# Stepwise mutation of a minibinder against an ArpU family regulator

The target was an ArpU family transcriptional regulator from Ligilactobacillus saerimneri, possibly a single domain of the protein. Its binding site was mostly helical. A nonpolar surface including F26, V30, A76, I79, L88, V91 and L95 was bordered by the charged residues R80, R84, D96 and R106.

Target sequence: MGILGFRQVDQKATAKKVRKFFDDDFMLCVRKMNRRPQDLKSPQYDPQPKGNTIGNSSEEAIIEHIDLEEVYRAVAVAIRNCSRRSNLILVGRYLDGIPDSIMQERLGLEHTHYGESKNWALNEFADRVQAQLPSLDLHVYK

The binder had 67 residues and met the site with two helices.

Starting sequence: DAMEEFLEFLKNMFEAQREEDRQEYREEFGGEDSEEVDAEFQREDDEFLDFLDEIIERRRRRRRRRS

Folding the sequences together gives this model.
Amino acid sequence: MGILGFRQVDQKATAKKVRKFFDDDFMLCVRKMNRRPQDLKSPQYDPQPKGNTIGNSSEEAIIEHIDLEEVYRAVAVAIRNCSRRSNLILVGRYLDGIPDSIMQERLGLEHTHYGESKNWALNEFADRVQAQLPSLDLHVYK
Amino acid sequence: DAMEEFLEFLKNMFEAQREEDRQEYREEFGGEDSEEVDAEFQREDDEFLDFLDEIIERRRRRRRRRS
Repeated sequence: MGILGFRQVDQKATAKKVRKFFDDDFMLCVRKMNRRPQDLKSPQYDPQPKGNTIGNSSEEAIIEHIDLEEVYRAVAVAIRNCSRRSNLILVGRYLDGIPDSIMQERLGLEHTHYGESKNWALNEFADRVQAQLPSLDLHVYK
Repeated sequence: DAMEEFLEFLKNMFEAQREEDRQEYREEFGGEDSEEVDAEFQREDDEFLDFLDEIIERRRRRRRRRS
């Protein structure tokens, strides 16, 4: 426990948890959001009419989309807020599934440095996504 | 393709933030030397955006072939 009271993070275990989040929970989130992609792109949401009728027949659908939308946006912002090397790794390796050998060659990194960069990217993402959505804490503590 | 749509959302957010950063930079530094520094930093941003476009286009091509 440091002076600021922050718990020590197990970076290797955190990276593993972040990989699992991308593989399982986030893939499910993305597929469920596919039904309403234009709502996220619209600059003129008008939630006021729906807010005025709390408890109508679409209540569960609204709650599901709000929770999923929060995760969807938090993940996008977190990736954007990472370093450019981390952006490439997160998108290429962990969202699109490009093999490690191709990513390493594309980044021009030595084998060990590429492995370290993956671990760094996953831990950086955990920090950034928690900052956006505090309830989404992917850290594993010692 | 649900991941394609997420990647387009991410691209749009990245471009919007980059434009905001450019406007703030111009208001603060506004000279020719500022433009050279800005262009250098934008190279890394361009690499990421090109990578996103490459992935998005590949996924679109794969989707068309499956229909």

All structures and outcomes below were computed, and none was tested experimentally. At each step, a script mutated the best design so far, called the template.

## E5Q, Q17S, E44V and I55H

Binder E5 grazed target N34 and Y72, while binder Q17, E44 and I55 packed on target R80, R84 and the D96/I98 pair, respectively. Following these mutations, predicted binding was greatly impaired, and the template was retained. S17 and H55 formed hydrogen bonds to target R80 and D96, while Q5 and V44 largely kept the old contacts, leaving the decline unexplained.

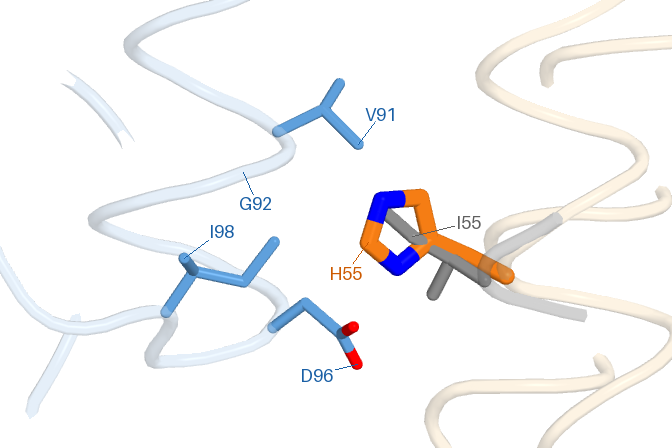
I55H beside target V91, G92, D96 and I98, with the old side chain gray, the new one orange and target residues blue. Each close-up shows one of several predicted models, with close polar atoms joined by dashes; the text follows the consensus of the predictions, so the two can differ.

## E44Q

Binder E44, on the second helix, packed against target R84. Compared with the template, E44Q was predicted to bind more strongly, and it became the new template. Glutamine, similar in shape but uncharged, still packed on R84, so the contacts did not explain the gain.

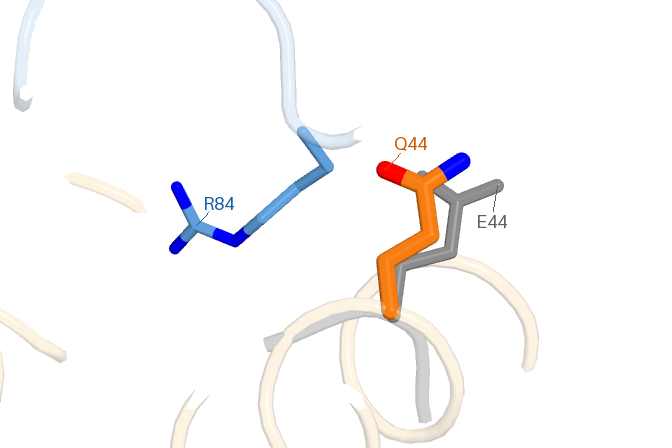
E44Q beside target R84.

## A2H, F6V, E54Q and I55N

Binder A2 touched target V30, R31 and N34, and binder F6 lay among nonpolar target residues. On the second helix, E54 paired with target R106 and I55 packed on target D96 and I98. The predicted effect was a large reduction in binding, and the set was discarded. The variant could not be placed reliably, perhaps because both helices lost nonpolar surface at once.

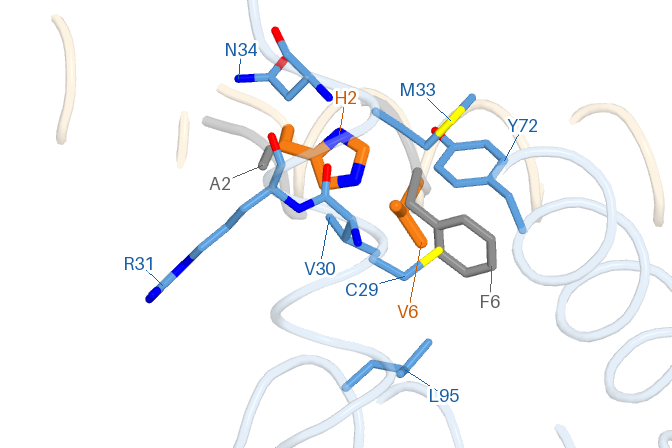
F6V and A2H, laid onto the earlier design's pose, near target V30, N34, Y72 and L95.

## F14L, F41Y, E54L and R59F

Binder F14 packed on target R80, R84 and N87, and binder F41 brushed R84. Binder E54 and R59 formed salt bridges with target R106 and D96. With these mutations applied, binding was expected to weaken sharply, and the template stood. L14 reached only R80, Y41 made no stable contact, and both salt bridges disappeared. Any of these losses could have contributed.

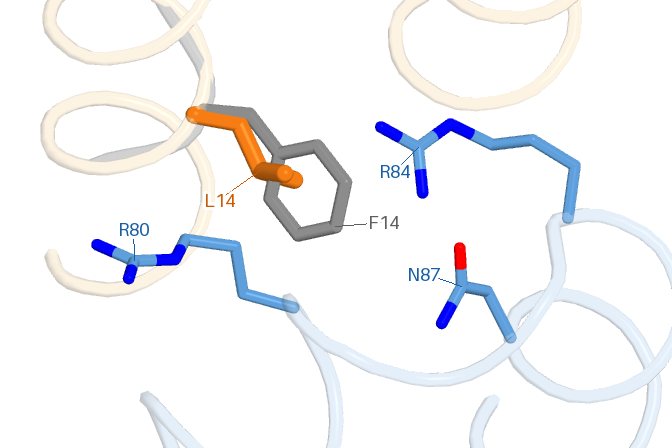
F14L beside target R80, R84 and N87.

## M3F

Binder M3, near the start of the first helix, packed on target M27 and L95. The prediction for M3F was essentially unaltered binding, so methionine stayed. Phenylalanine touched the same pair, suggesting that either hydrophobic side chain could serve.

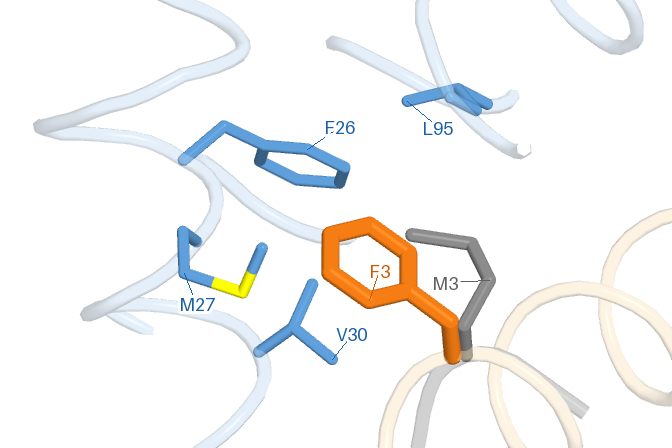
M3F beside target F26, M27, V30 and L95.

## R58M

Binder R58, on the second helix, formed a salt bridge with target D96. Following R58M, the complex showed impaired predicted binding, and arginine was kept. Methionine made no lasting contact with the target. The lost charge pair was the likely cause, even though binder R59 also paired with D96.

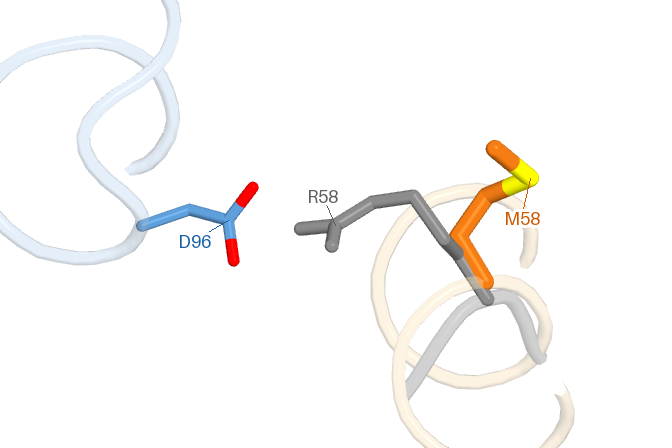
R58M beside target D96.

## L7I

Binder L7 only skimmed target V91 and L95. Against the template, L7I was computed to be about equivalent and was not adopted. Isoleucine brushed V91 alone, and such marginal contact probably made the branching of the side chain unimportant.

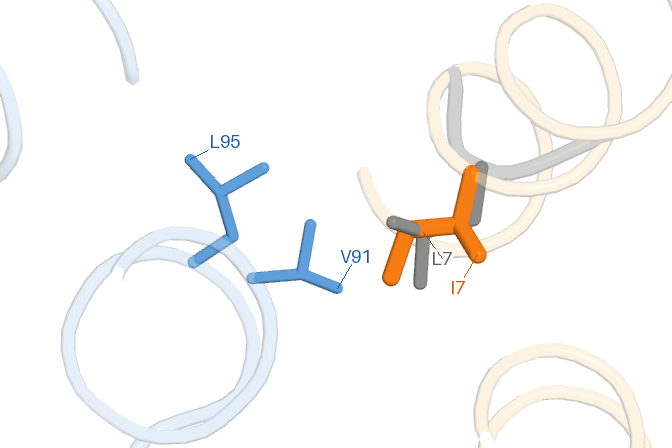
L7I beside target V91 and L95.

## F48I

Binder F48, on the second helix, packed on target R84, N87, L88 and V91. The predicted effect of F48I was roughly neutral, leaving the template as it was. Isoleucine no longer reached V91, but binder F51 and L52 now packed there, which may have compensated for the smaller side chain.

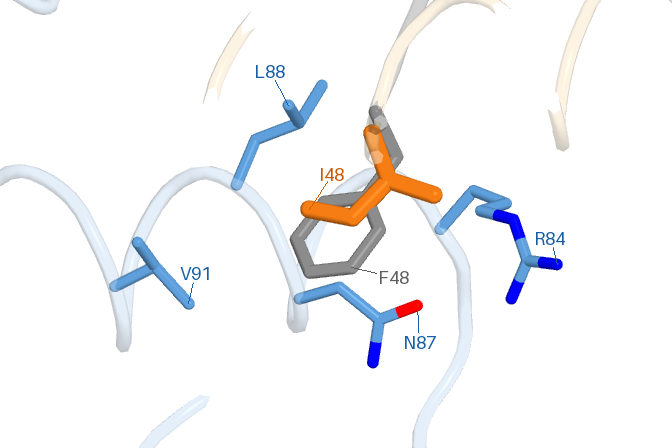
F48I beside target R84, N87, L88 and V91.

## F9D, Q17H, R26K and D45L

Binder F9 packed on target Y72, R73 and A76, and binder Q17 on target R80. Binder R26 had no stable contact, while binder D45 formed a salt bridge with target R84. With all four applied, binding was expected to strengthen, and the variant became the template.

D9 hydrogen-bonded to Y72 and packed on target L40 in a loop. H17 stayed on R80, K26 remained free, and L45 only grazed R84. The new hydrogen bond may have helped, but no mutation could be credited alone.

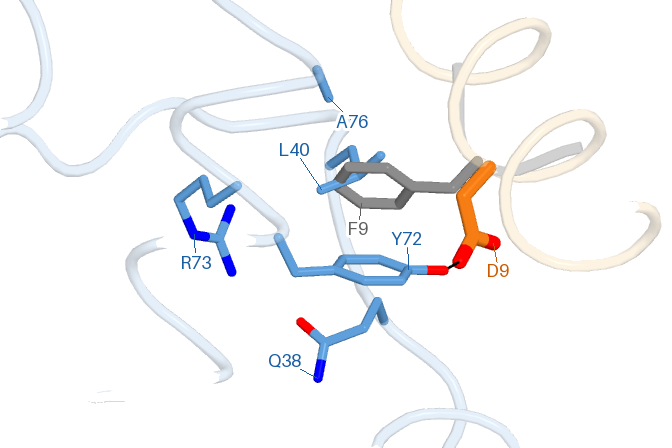
F9D beside target Q38, L40, Y72, R73 and A76.

## E5D

Binder E5 lay in light contact with target N34 and Y72. Modelling E5D gave little change in binding, so glutamate remained. The shorter aspartate hydrogen-bonded to N34, but a bond at this edge may have gained little over one to water.

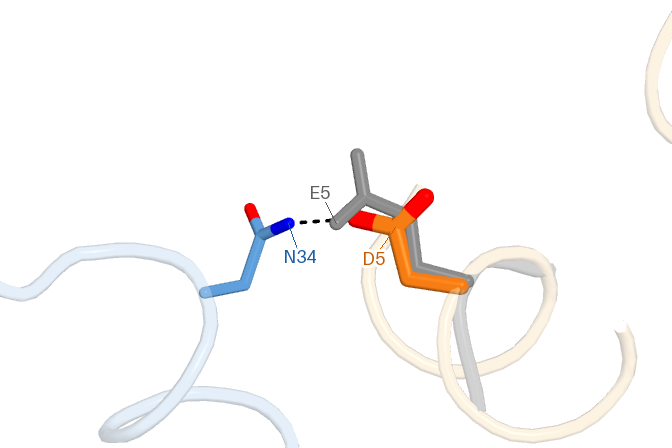
E5D beside target N34.

## N12D, H17F, Y25F and R66A

Binder N12 brushed target K41, binder H17 packed on target R80, and binder Y25 and R66 had no stable contacts. Following these mutations, predicted binding was about the same, and none was kept. F17 preserved the packing on R80 and the other three stayed clear of the target, so the interface had changed little.

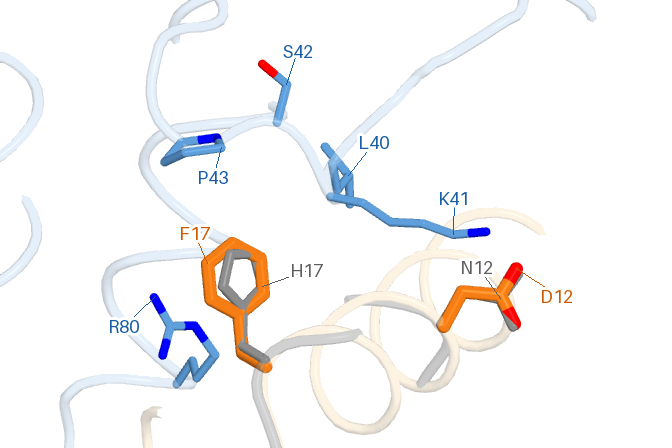
H17F and N12D near target L40, K41 and R80.

## F6Q

Binder F6 packed on target F26, V30, Y72, A76, I79 and L95. Relative to the template, F6Q was predicted to be far weaker and was rejected. No reliable binding pose emerged. Polar glutamine probably could not replace a large ring in this nonpolar pocket, and the earlier variant containing the smaller valine had also lost its pose.

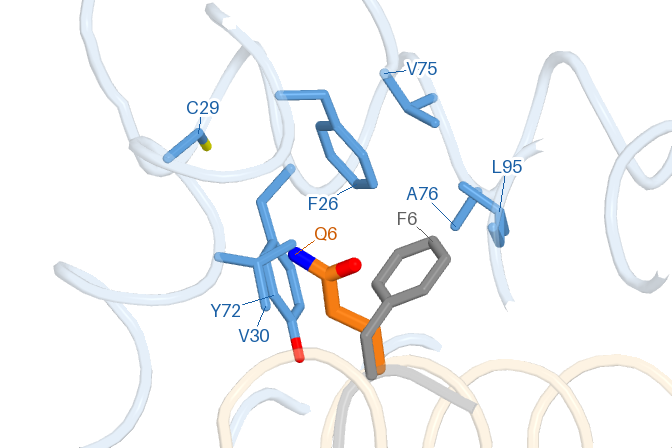
F6Q, laid onto the earlier design's pose, among target F26, V30, Y72, A76 and L95.

## A2L, D9H, L10Y and M13Q

Along the first helix, binder A2 touched target V30, R31 and N34, and D9 bonded to target Y72. Binder L10 packed on target A76 and I79, and M13 on target A76, V77 and R80. The computed effect was a large reduction in binding, and the template was kept.

L2 preserved its contacts, and Y10 gained several, including a hydrogen bond to target N87. However, H9 and Q13 made only glancing contact, and binder F6 lost target V30 and I79. The bulkier tyrosine may have shifted the helix, though this was not isolated.

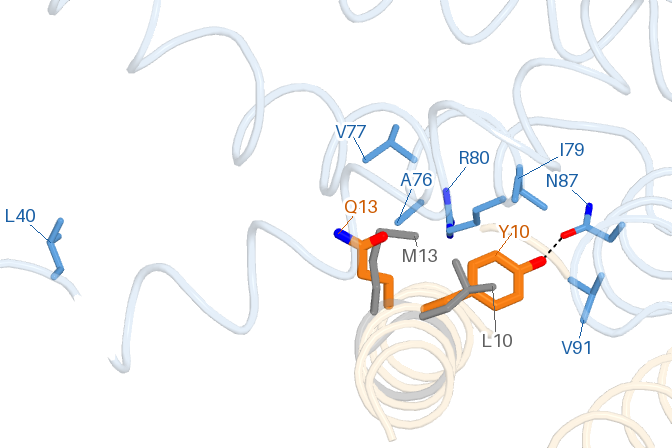
L10Y and M13Q near target A76, V77, I79, R80 and N87.

## M3Y, E5L, D9Y and F48Y

Binder M3 packed on target M27 and L95, E5 grazed target N34 and Y72, D9 bonded to Y72, and F48 packed on target N87, L88 and V91. With these mutations, binding was expected to weaken greatly, and they were dropped.

Y3 hydrogen-bonded to the backbone of target F22 and Y48 to N87, while L5 remained marginal. Y9 lost the bond to Y72, and binder A2 and F6 both left target V30. The new bonds may have come at the expense of existing packing.

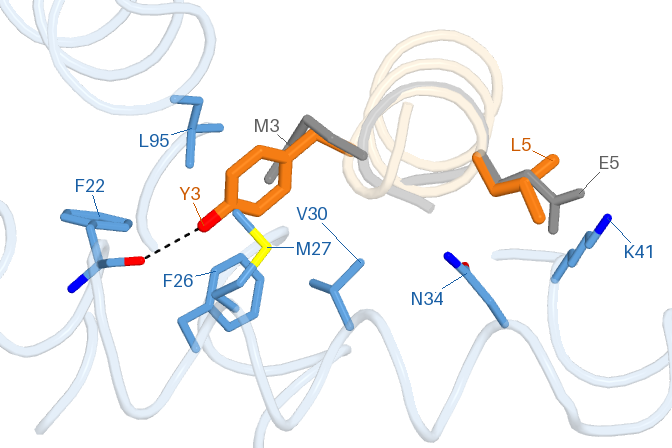
M3Y and E5L near target F22, M27, V30, N34 and L95.

## A2P, M13N, D33S and R60K

Binder A2 touched target V30, R31 and N34, and binder M13 packed on target A76, V77 and R80. Binder D33, in the loop, and R60 had no stable contacts. The prediction was largely unaltered binding, and the template stood. Proline, often tolerated at the start of a helix, kept alanine's contacts. N13 traded packing for a possibly offsetting hydrogen bond to R80, while S33 and K60 remained free.

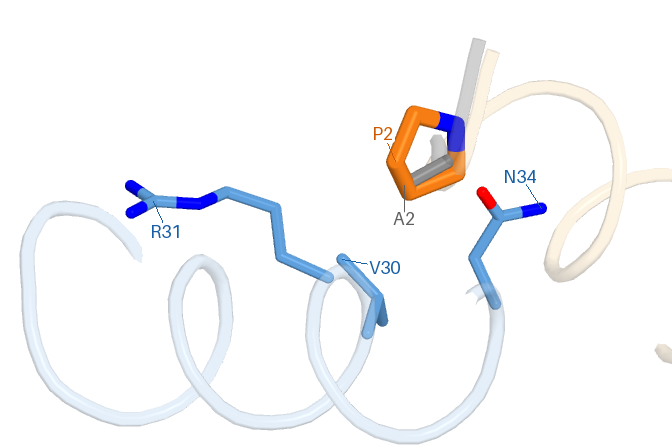
A2P beside target V30, R31 and N34.

## D9G, L10Y, M13V and D21L

Binder D9 bonded to target Y72, L10 and M13 packed around target A76, and D21 formed a salt bridge with target R80. Following these mutations, predicted binding was severely impaired, and the set was discarded. The binder could not be positioned with confidence. Two polar partners had been removed, and glycine may have destabilized the helix. L10Y had now appeared in two much weaker variants, though never alone.

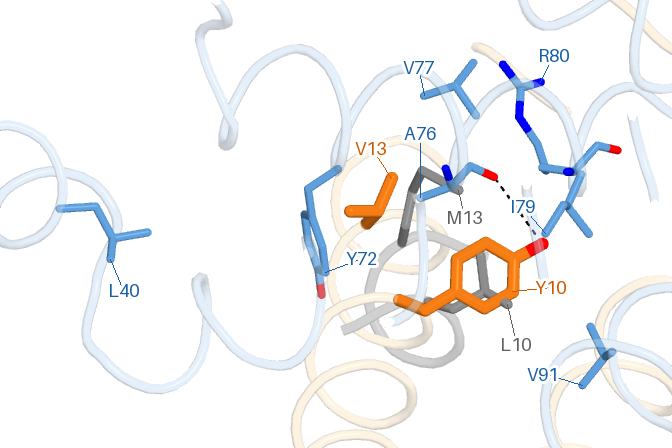
L10Y and M13V near target A76, V77, I79 and R80.

## L45V

Binder L45 made only glancing contact with target R84. Beside the template, L45V was predicted to be comparable, so leucine stayed. Valine grazed R84 similarly, suggesting that leucine's extra length contributed little.

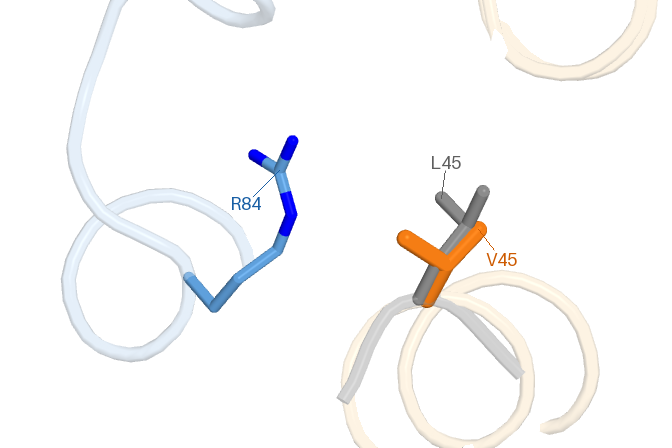
L45V beside target R84.

## A16F

Binder A16 packed against K41 in a target loop. The computed effect of A16F on binding was about neutral, and alanine was retained. The ring found no stable partner, so the added bulk apparently went unused.

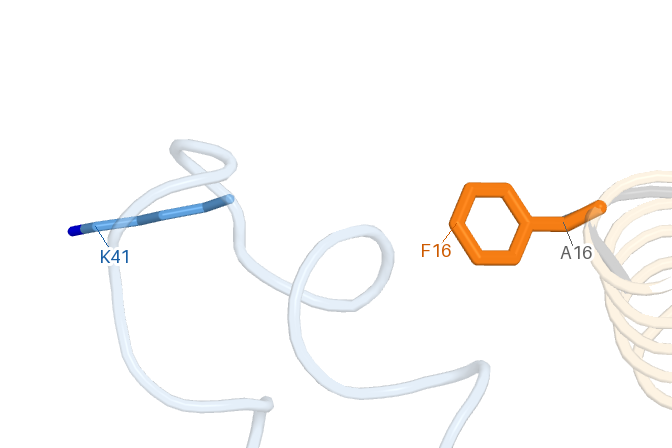
A16F beside target K41.

## A16S

Binder A16, still resting on target K41, was next replaced with serine. Binding was expected to persist essentially unchanged, and the template was kept. Serine also lost the K41 contact, which suggested that it was dispensable.

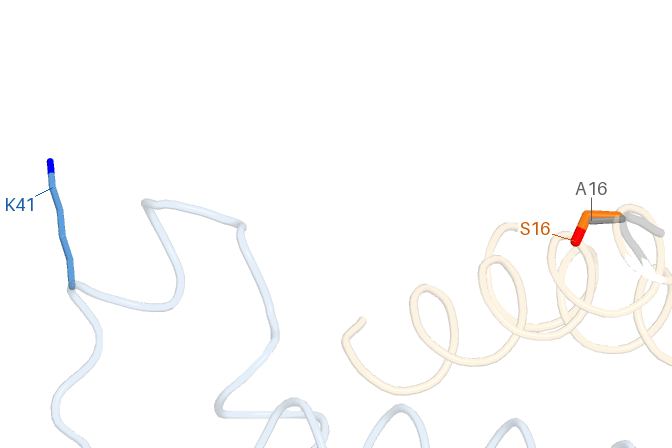
A16S beside target K41.

## The final design

The best design carried E44Q together with F9D, Q17H, R26K and D45L. It was predicted to bind better than the starting design, with a confidently modelled interface.

Final sequence: DAMEEFLEDLKNMFEAHREEDRQEYKEEFGGEDSEEVDAEFQRQLDEFLDFLDEIIERRRRRRRRRS

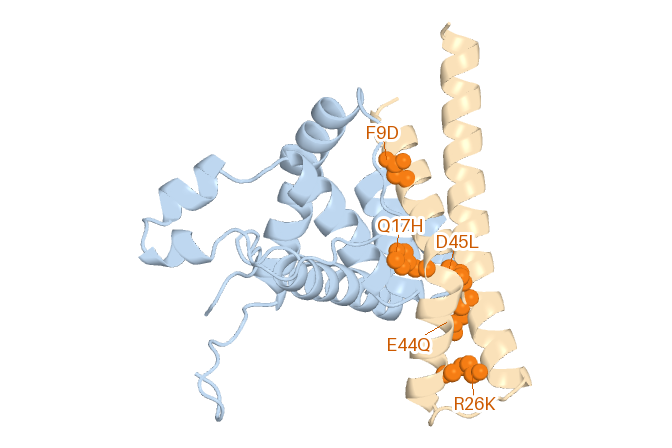
The final complex, with the target pale blue, the binder pale orange and side chains that differ from the start as orange spheres.

## What the target favored

The predictions most clearly favored a large hydrophobic residue at binder position 6, in the pocket around target F26, V30 and L95, and a positive charge at position 58, opposite target D96. Binder L10, F14, F51 and I55 supplied further packing, and E54 and R59 further salt bridges, although none was tested alone. Glutamine was preferred to glutamate at position 44, and aspartate at position 9, bonded to target Y72, belonged to an improving combination.

Binder positions 3 and 48 each accepted another hydrophobic side chain, while 5, 7, 16 and 45 tolerated their single mutations. The predictions argued against a polar residue at position 6, against neutralizing position 58 and, less certainly, against tyrosine at position 10. Added hydrogen bonds did not reliably improve predicted binding, particularly when existing packing was lost.